The target was an RsmD-family RNA methyltransferase from the bacterial phylum Lentisphaerota, possibly one domain of a longer protein. Enzymes of this family are known for methylating a guanine in the RNA of the small ribosomal subunit.

Target sequence: MHIISGIARRIRLTVPKGMAVRPTSVRARKALFDSLGNFSNAEIADLFAGSGALGLEAASRGAARVLLVEQSSAHCRAINENIARITKAGVITDIKVVCQNVLSGSYFHLLPRPDAIFVDPPYPVSIKCFETLTSSVKFKKWAADALLIWEIPDSPGATGHFMNVPGLKTDLRKFGGTSFMIGSFDNTTTKV

The binder was a 63-residue minibinder built from three helices joined by loops.

Starting binder sequence: MSKKELKKIITEIAEEILKYVQKENKKNGGKLSPADRALVYLAHRILRFVNGREDFRKRIKQI

In silico complex, binder last:
Amino acid sequence: MHIISGIARRIRLTVPKGMAVRPTSVRARKALFDSLGNFSNAEIADLFAGSGALGLEAASRGAARVLLVEQSSAHCRAINENIARITKAGVITDIKVVCQNVLSGSYFHLLPRPDAIFVDPPYPVSIKCFETLTSSVKFKKWAADALLIWEIPDSPGATGHFMNVPGLKTDLRKFGGTSFMIGSFDNTTTKV
Amino acid sequence: MSKKELKKIITEIAEEILKYVQKENKKNGGKLSPADRALVYLAHRILRFVNGREDFRKRIKQI
């Protein structure tokens, strides 16, 4: 696992031991981030951050601020080691790590208006997390101006659970053989 | 001087500050002084003030 592009390109990232979730492949990350383009001055959230690969890639590509949220203390320690590595390589991004339950929303004040939100929950709970977060008024307010990028589990029928959600514009994209829900909340009907 | 020309100059200055701090950070092994962190913060605040936030929602529609 390594940073693909930007200031910290080719820096290797530590992956936590016993990590049960399959990390997003280098091929998928490359295709996704190349399609998203320039991250200069961007404010990015990485939910269920794992090793931090998605958020730290954004930092390497010029993001101004990155918030990484991860519940596992072992994963948070690995993220901090990876931050030290990319900072040594020249990354100046303001990077914060929060070791808390992603579903709590306790961290929203640390990055009040993200430009993009990456979400990559463990595959067994991804659909339930999606249902919980996309129905949450608090999350919808926090994510109102953001592009939402959600990795879809590689399992039969999973894609249907990420489509046709009221108030959420959704698009299915495949990058490097991995499927993502790319979406944004529709704010025209939410002021009730 | 027009508002457009002033915005261009201010943007260029903020970008030069970021390039300077990136070079200093790399030379110093990833250790930014508090002053350099303040410069980075200021440069990003200037860029967002002058140019607004980047709307990532528009990027995917171009694919």
């Amino acid at each position: 696992m390594h940073i693909i592009s930007g200031i910290a390109r080719r820096i290797r990232l530590t992956v936590p031991k016993g990590m049960a979730v399959r990390p997003t492949s280098v091929r998928a990350r490359k295709a996704l981030f190349d399609s998203l383009g320039n991250f200069s001055n961007a404010e990015i959230a990485d939910l269920f951050a794992g090793s931090g690969a998605l958020g730290l890639e954004a930092a390497s590509r010029g993001a101004a601020r990155v918030l990484l949220v991860e519940q596992s203390s072992a994963h948070c320690r690995a993220i901090n080691e990876n931050i030290a590595r990319i900072t040594k390589a020249g990354v100046i991004t303001d990077i914060k790590v929060v070791c808390q339950n992603v579903l709590s929303g306790s961290y929203f004040h640390l990055l009040p208006r993200p430009d993009a939100i990456f979400v990559d929950p463990p595959y067994p709970v991804s659909i339930k997390c999606f249902e919980t977060l996309t129905s949450s008024v608090k999350f919808k307010k926090w994510a109102a101006d953001a592009l939402l990028i959600w990795e879809i589990p590689d399992s039969p029928g999973a894609t249907g659970h990420f489509m046709n959600v009221p108030g959420l514009k959704t698009d299915l994209r495949k990058f490097g053989g991995t499927s993502f829900m790319i979406g944004s909340f529709d704010n025209t009907t939410t002021k009730v | 001087m027009s508002k457009k020309e002033l915005k261009k100059i201010i943007t260029e200055i903020a970008e030069e500050i970021l390039k300077y701090v990136q070079k200093e950070n790399k030379k110093n092994g990833g250790k930014l002084s508090p002053a350099d962190r303040a410069l980075v913060y200021l440069a990003h605040r200037i860029l967002r003030f002058v140019n607004g936030r980047e709307d990532f929602r528009k990027r995917i529609k171009q694919i």

The target site combined three kinds of surface. A greasy patch was formed by Leu36, Phe39, Ala42, Ile44, Ala116, Leu147 and Ile182. Acidic residues, chiefly Glu43, Asp115 and Asp145, lay around it, and a separate edge carried Ile7, Lys88, Ala89 and Ile92. In the starting model, binder helix 1 leaned on Ile92, helix 2 met Asn41 and Glu43, and helix 3 placed Phe56 and Ile60 on the greasy patch. Binder Arg48, Arg53 and Arg57 paired with the acids.

All structures here were computer models, and the effects on binding were predicted from those modelled interfaces, not measured.

### Round 1: E54P

Glu54 sat in the loop before helix 3 of the binder, where it only grazed target Asp115. The mutation replaced this acid with proline. The effect of E54P on binding was predicted to be positive, and the variant became the running best. Pro54 packed against Asn41 and Ala42, and the neighboring Phe56 also reached Leu36. A likely reason is that a compact, uncharged side chain suited this spot better than an acid close to Asp115.

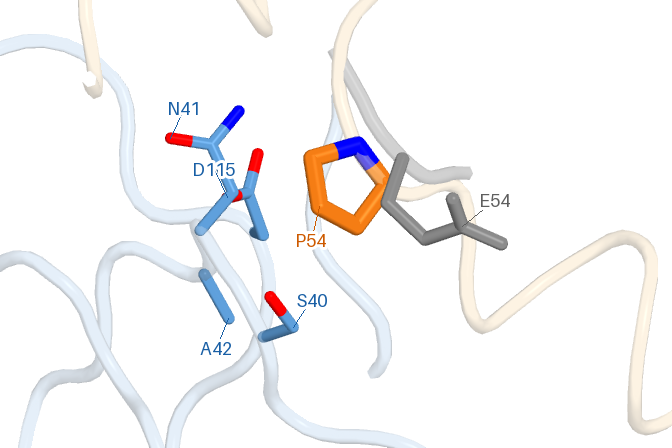
Close-up of E54P, with the old side chain in gray, the new one in orange and target residues Ser40, Asn41, Ala42 and Asp115 in blue. The close-ups each come from a single predicted structure, whose polar contacts are dashed; a bond that most other predictions lack is treated as absent in the text.

### Round 2: R53L and F56P

Two mutations were made together. Arg53, in the loop, formed a salt bridge with Asp115 and hydrogen bonds to the backbone of Pro114 and Asp145, although it also lay near the like-charged Arg113. Phe56, on helix 3, packed on Leu36, Phe39, Ala42, Ile44, Asp115, Ala116 and Leu147. The double mutant's engagement with the target was predicted to fade, and the running best stayed in place. Leu53 made no lasting contact and Pro56 kept only Phe39. The loss of both a charge pair and a large aromatic ring probably contributed, but the pair cannot be separated.

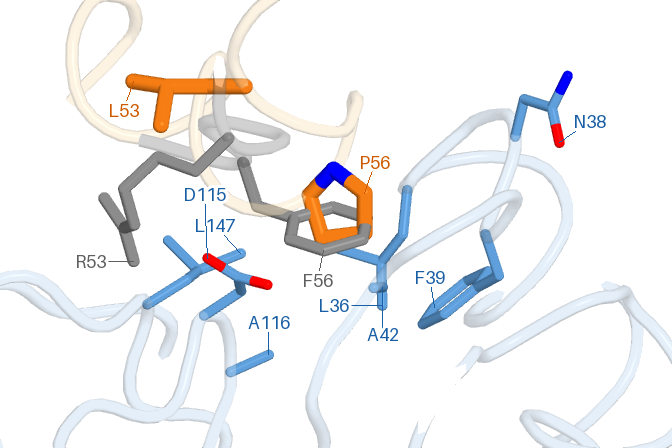
Close-up of F56P and R53L with target residues Leu36, Asn38, Phe39, Ala42, Asp115, Ala116 and Leu147.

### Round 3: I60V

Ile60, on helix 3, packed on Leu147 and Ile182 of the target. The mutation shortened it to valine. In simulations of the complex with the target, the I60V variant was predicted to bind as favorably as the running best, which was kept. Val60 still covered both residues, and its backbone hydrogen-bonded to Arg173. The two side chains are both greasy and close in size, which probably explains the small effect.

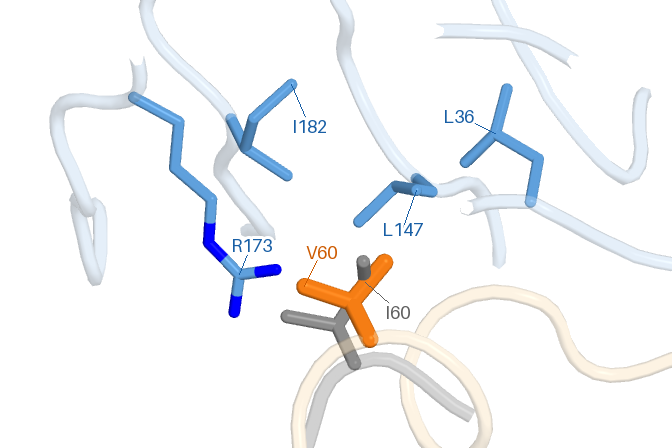
Close-up of I60V with target residues Leu36, Leu147, Arg173 and Ile182.

### Round 4: R59G

The side chain of Arg59, on helix 3, hydrogen-bonded to the backbone of target Leu36 and Asn38. Glycine removed that side chain entirely. The effect of R59G on binding was predicted to be neutral, and the running best was unchanged. Gly59 did no more than brush Ser35. The lost hydrogen bonds were apparently worth little overall, though the contacts do not show what made up for them.

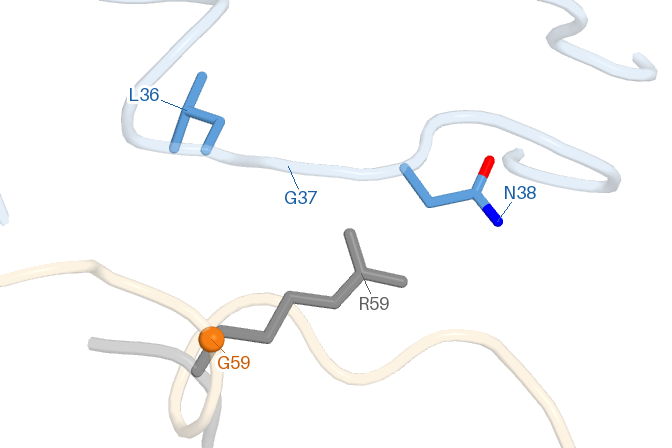
Close-up of R59G with target residues Leu36, Gly37 and Asn38.

### Round 5: R48E and F56M

Arg48, on helix 2, formed salt bridges with Glu43 and Asp115 and hydrogen-bonded to the backbone of Asn41. It became glutamate, while Phe56, in the greasy patch, became methionine. The double mutant's engagement with the target was predicted to remain steady, and the running best was retained. Glu48 now lay near the like-charged Glu43, but Arg53 shifted to pack on Glu43 as well. Met56 held on to Phe39, Asp115, Ala116 and Leu147, probably because it is also large and greasy. Why the reversed charge at 48 cost so little is not clear from the contacts.

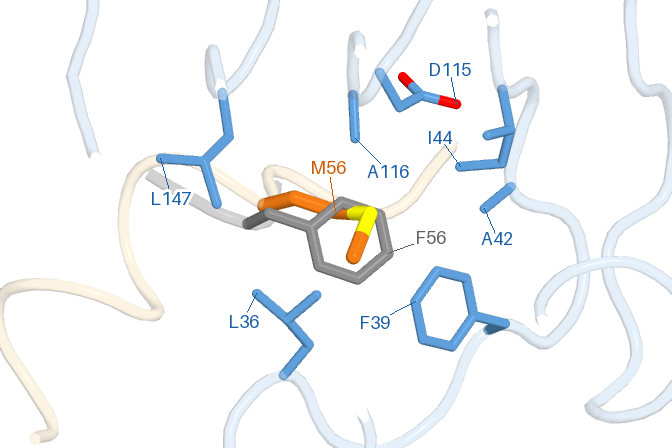
Close-up of F56M with target residues Leu36, Phe39, Ala42, Ile44, Asp115, Ala116 and Leu147.

### Round 6: F56K

This mutation changed Phe56 alone, replacing the ring that filled the patch between Leu36 and Leu147 with a charged lysine. In simulations of the complex with the target, the F56K variant was predicted to bind far less favorably than the running best, which stayed as it was. Lys56 left the patch, packing instead on Asp145 and Ser184 and hydrogen-bonding to the backbone of Ala144. Arg48 also lost its salt bridge with Glu43, and Arg53 its packing on Asp115 and Asp145. A positive charge is poorly suited to a greasy pocket, which probably accounts for much of the drop.

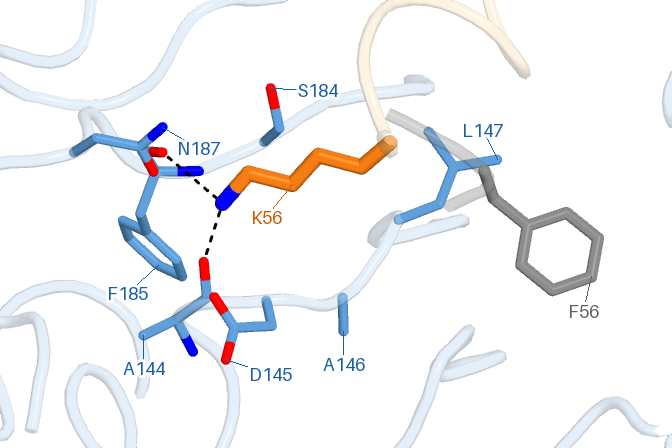
Close-up of F56K, the old binder laid onto the new pose, with target residues Ala144, Asp145, Ala146, Leu147, Ser184, Phe185 and Asn187.

### Round 7: G29T and P54Y

Gly29, in the loop after helix 1, made only slight contact with Lys88. Pro54 packed on Asn41 and Ala42. They became threonine and tyrosine. The effect of the pair on binding was predicted to be strongly negative, and the running best held. Thr29 touched Lys88 as lightly as glycine had, while Tyr54 skimmed Leu36, Gly37, Asn38, Ser40 and Asp115 without settling on any. Gln22 and His44 lost packing on Ile7 and Asn41. Tyrosine's bulk may have been too much for the spot proline occupied, but the two mutations were not tested apart.

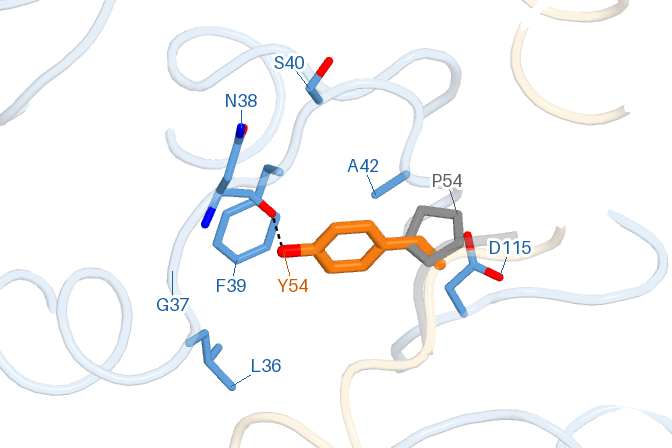
Close-up of P54Y with target residues Leu36, Gly37, Asn38, Phe39, Ser40, Ala42 and Asp115.

### Round 8: H44L and L47H

Both positions lay on helix 2 and faced Asn41. His44 hydrogen-bonded to it and also packed on Ala64; Leu47 packed on it. The mutations in effect swapped the two side chains. The double mutant's engagement with the target was predicted to remain steady, so the running best was carried on. Leu44 kept the packing on Asn41 and Ala64, and His47 took up a hydrogen bond to Asn41. Having the same two side chains at the same residue, in exchanged places, probably explains the even result.

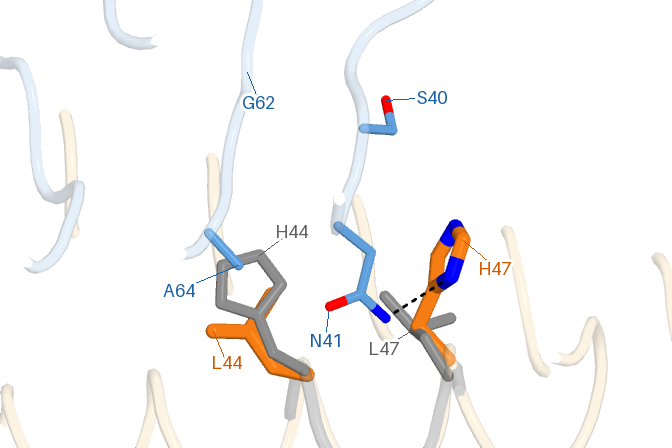
Close-up of H44L and L47H with target residues Ser40, Asn41, Gly62 and Ala64.

### Round 9: P54S and F56Y

Pro54 packed on Asn41 and Ala42, and Phe56 filled the greasy patch. They became serine and tyrosine. In simulations of the complex with the target, the double mutant was predicted to bind less favorably than the running best, which remained. Ser54 merely grazed Ser40 and Asp115. Tyr56 hydrogen-bonded to the backbone of Asn38 and kept most of the old packing, but lost Ile44 and Ala116. Tyrosine's added hydroxyl may have fitted the patch poorly, though either mutation could have caused the loss.

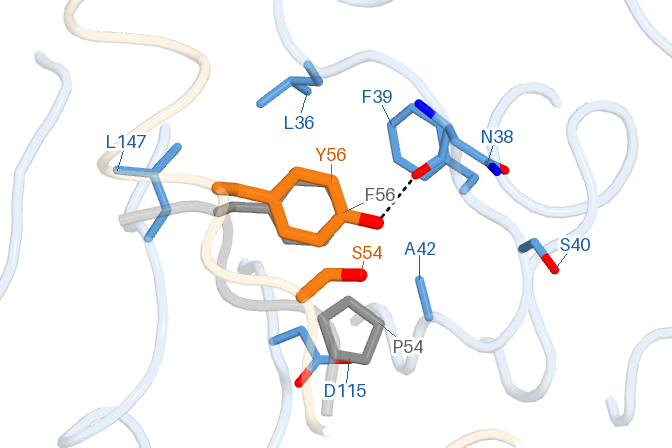
Close-up of F56Y and P54S with target residues Leu36, Asn38, Phe39, Ser40, Ala42, Asp115 and Leu147.

### Round 10: H44S and R53H

His44 touched Asn41 and Ala64, while Arg53 held Asp115 by a salt bridge and the backbone of Pro114 and Asp145 by hydrogen bonds. They became serine and histidine. The effect of the pair on binding was predicted to be neutral, and the running best was unchanged. Ser44 kept only a glancing touch on Ala64. His53 packed on Asn41 and Asp115 and hydrogen-bonded to the latter, so a polar link to that acid survived, which may have limited the cost. Arg45 also gained a salt bridge with Glu43.

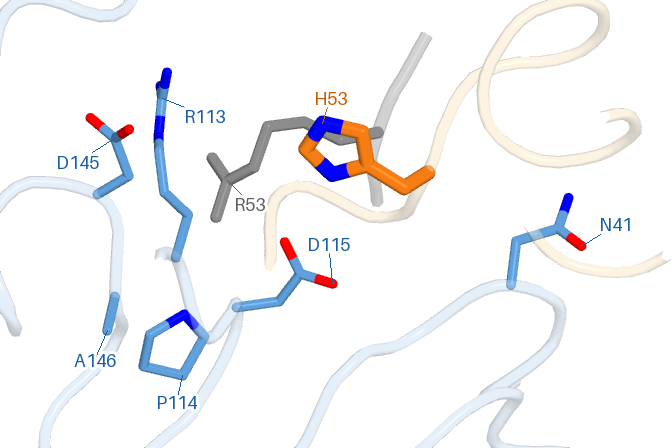
Close-up of R53H with target residues Asn41, Arg113, Pro114, Asp115, Asp145 and Ala146.

### Round 11: P54D and I60A

Pro54 packed on Asn41 and Ala42; Ile60 packed on Leu147 and Ile182. They became aspartate and alanine. The double mutant's engagement with the target was predicted to fade, and the running best stood. Asp54 only skirted Asn38 and Asp115, and Ala60 came just within reach of Leu147, Arg173 and Ile182. Ile63 gained contacts with Leu36, Arg173 and Ile182. An acid near Asp115 was probably unfavorable, but the share of each mutation is unknown.

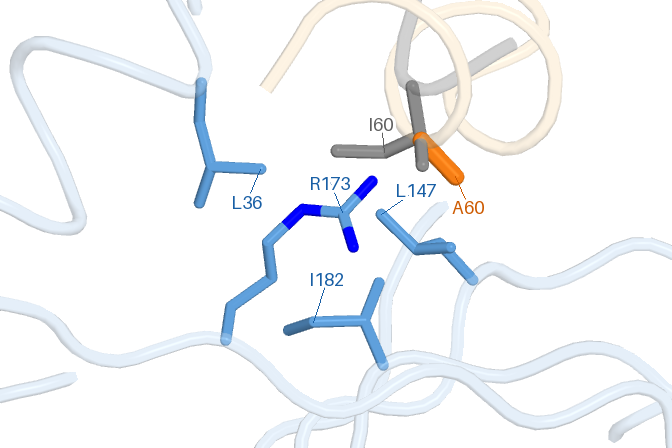
Close-up of I60A with target residues Leu36, Leu147, Arg173 and Ile182.

### Round 12: F56H and I63L

Phe56 again gave up its place in the greasy patch, this time to histidine, while Ile63, near the binder's end and only lightly touching Arg173, became leucine. In simulations of the complex with the target, the double mutant was predicted to bind less favorably than the running best, which was kept. His56 packed only on Leu36 and Phe39 and hydrogen-bonded to the backbone of Asn38; Leu63 made no lasting contact. The smaller, more polar ring probably covered the patch less well, though I63L was not tested alone.

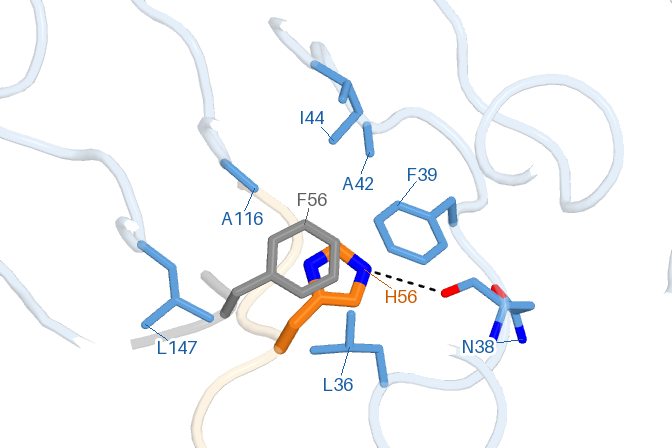
Close-up of F56H with target residues Leu36, Asn38, Phe39, Ala42, Ile44, Ala116 and Leu147.

### Round 13: H44L and R53Y

His44, against Asn41 and Ala64, became leucine, and Arg53, bound to Asp115 and to the backbone of Pro114 and Asp145, became tyrosine. The effect of the pair on binding was predicted to be strongly negative, leaving the running best in place. Leu44 still packed on Asn41 and Ala64, whereas Tyr53 packed only on Arg113. Losing the positive charge beside Asp115 is the likelier cause, since H44L had come through round 8 without a predicted penalty, though with a different partner.

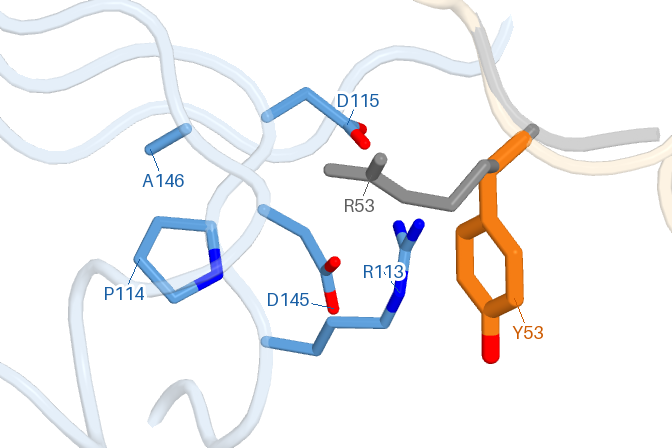
Close-up of R53Y with target residues Arg113, Pro114, Asp115, Asp145 and Ala146.

### Round 14: R53L and I60A

Arg53, with its salt bridge to Asp115, became leucine, and Ile60, on Leu147 and Ile182, became alanine. The double mutant's engagement with the target was predicted to fade, and the running best was retained. Leu53 scarcely met Arg113 and Asp115. Ala60 kept Leu147, and its backbone hydrogen-bonded to Arg173. Leucine cannot pair with an acid, which probably mattered, but the smaller side chain at 60 may also have counted.

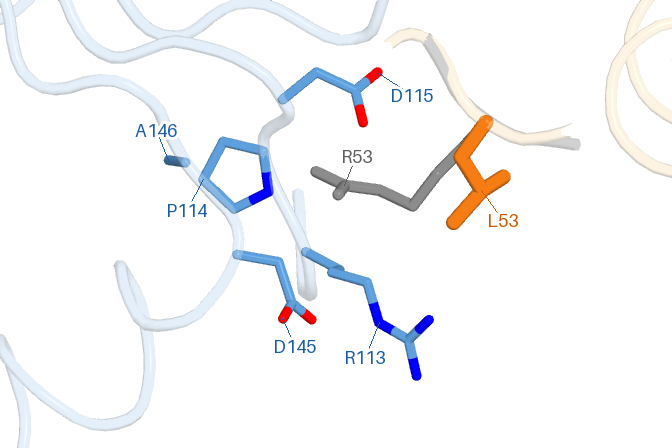
Close-up of R53L with target residues Arg113, Pro114, Asp115, Asp145 and Ala146.

### Round 15: R53L and I60E

The same Arg53 change was joined by glutamate in place of Ile60, which had packed on Leu147 and Ile182. In simulations of the complex with the target, the double mutant was predicted to bind less favorably than the running best, which stayed. Leu53 found no lasting partner. Glu60 packed on Leu147 and Ser184 and hydrogen-bonded to Ser184, but gave up Ile182. The lost charge pairing at 53 again offers a plausible reason, with the effect of I60E itself unresolved.

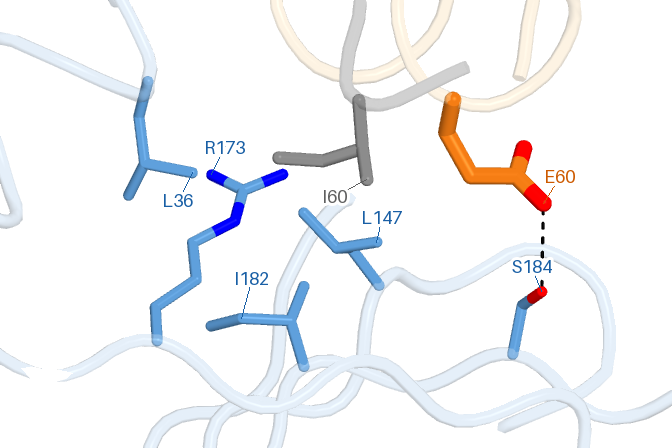
Close-up of I60E with target residues Leu36, Leu147, Arg173, Ile182 and Ser184.

### Round 16: R48D and P54R

Arg48, paired with Glu43 and Asp115, became aspartate, and Pro54, on Asn41 and Ala42, became arginine. The effect of the pair on binding was predicted to be negative, and the running best held. Asp48 hydrogen-bonded to Asn41. Arg54 packed on Asn38, Ser40, Ala42 and Asp115, but Arg53 turned to a salt bridge with Glu43 and lost its hydrogen bonds to the backbone of Pro114 and Asp145. This disruption of Arg53 may have outweighed the new contacts.

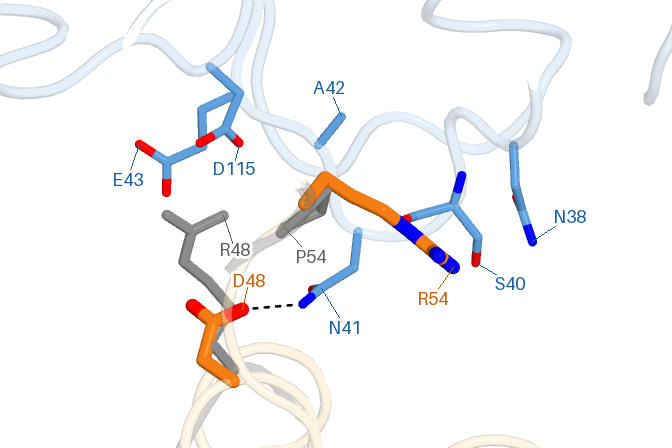
Close-up of P54R and R48D with target residues Asn38, Ser40, Asn41, Ala42, Glu43 and Asp115.

### Round 17: L47I and I60A

Leu47, on helix 2, packed on Asn41, and Ile60, on helix 3, packed on Leu147 and Ile182. They became isoleucine and alanine. The double mutant's engagement with the target was predicted to intensify, and it became the running best. Ile47 kept Asn41 and Ala60 kept Leu147. Elsewhere, Gln22 packed on Gly90 and Arg45 gained a salt bridge with Glu43, while Pro54 lost Asn41. The contacts at the two mutated positions do not explain the gain, and neither mutation can be credited alone.

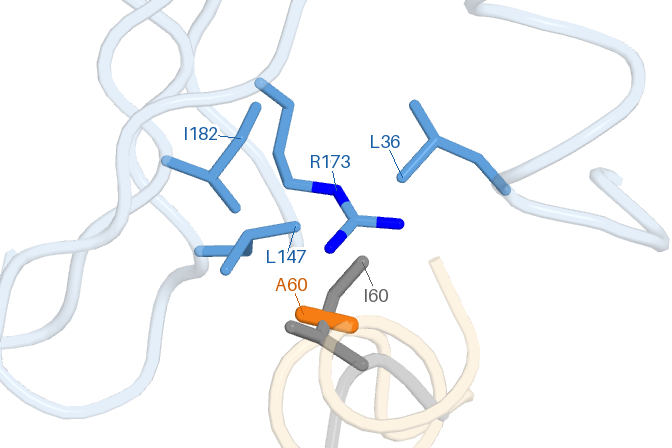
Close-up of I60A with target residues Leu36, Leu147, Arg173 and Ile182.

### The final design

The last variant was the best overall, carrying E54P, L47I and I60A, and was predicted to bind far better than the starting binder.

Final binder sequence: MSKKELKKIITEIAEEILKYVQKENKKNGGKLSPADRALVYLAHRIIRFVNGRPDFRKRAKQI

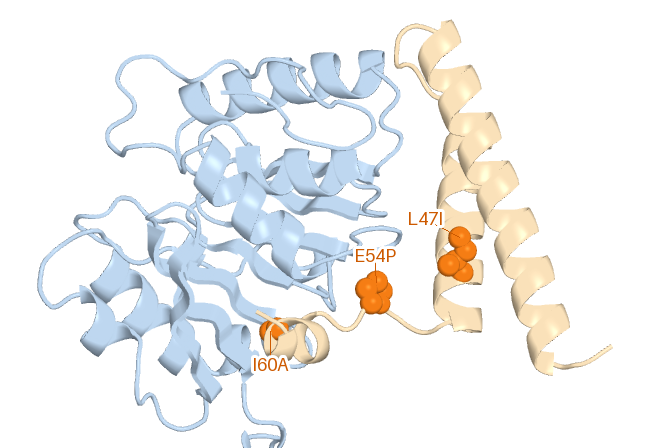
The whole final complex, with the target in pale blue, the binder in pale orange and the side chains that differ from the start as orange spheres.

### What this target wants from a binder

The predictions favored a large, greasy side chain at position 56, set into the patch of Leu36, Phe39, Ala42, Ile44, Ala116 and Leu147. Phenylalanine served best. Methionine was tolerated alongside R48E, lysine alone was strongly disfavored, and proline, tyrosine and histidine all fell short in company with other mutations.

Position 53 appeared to need a polar partner for Asp115. Arginine filled that role, and histidine held up in its pair. Every pair containing leucine or tyrosine there was predicted to be worse. At position 54, compact proline improved on glutamate by itself; serine, aspartate, arginine and tyrosine all appeared in losing pairs, so they are best avoided, with some doubt.

Other positions were more forgiving. Arg48 paired with Glu43 and Asp115, yet glutamate there was tolerated in one pair, while aspartate appeared in a losing one. Position 44 accepted leucine or serine in neutral pairs, and Arg59 could be lost without a predicted penalty. Position 60 accepted valine, and alanine was part of the best design despite appearing in two losing pairs, so its value seems to depend on its partners. Overall, the predictions favored filling the greasy patch, answering Asp115 with a polar or positive group, and keeping the loop beside it compact and free of acid.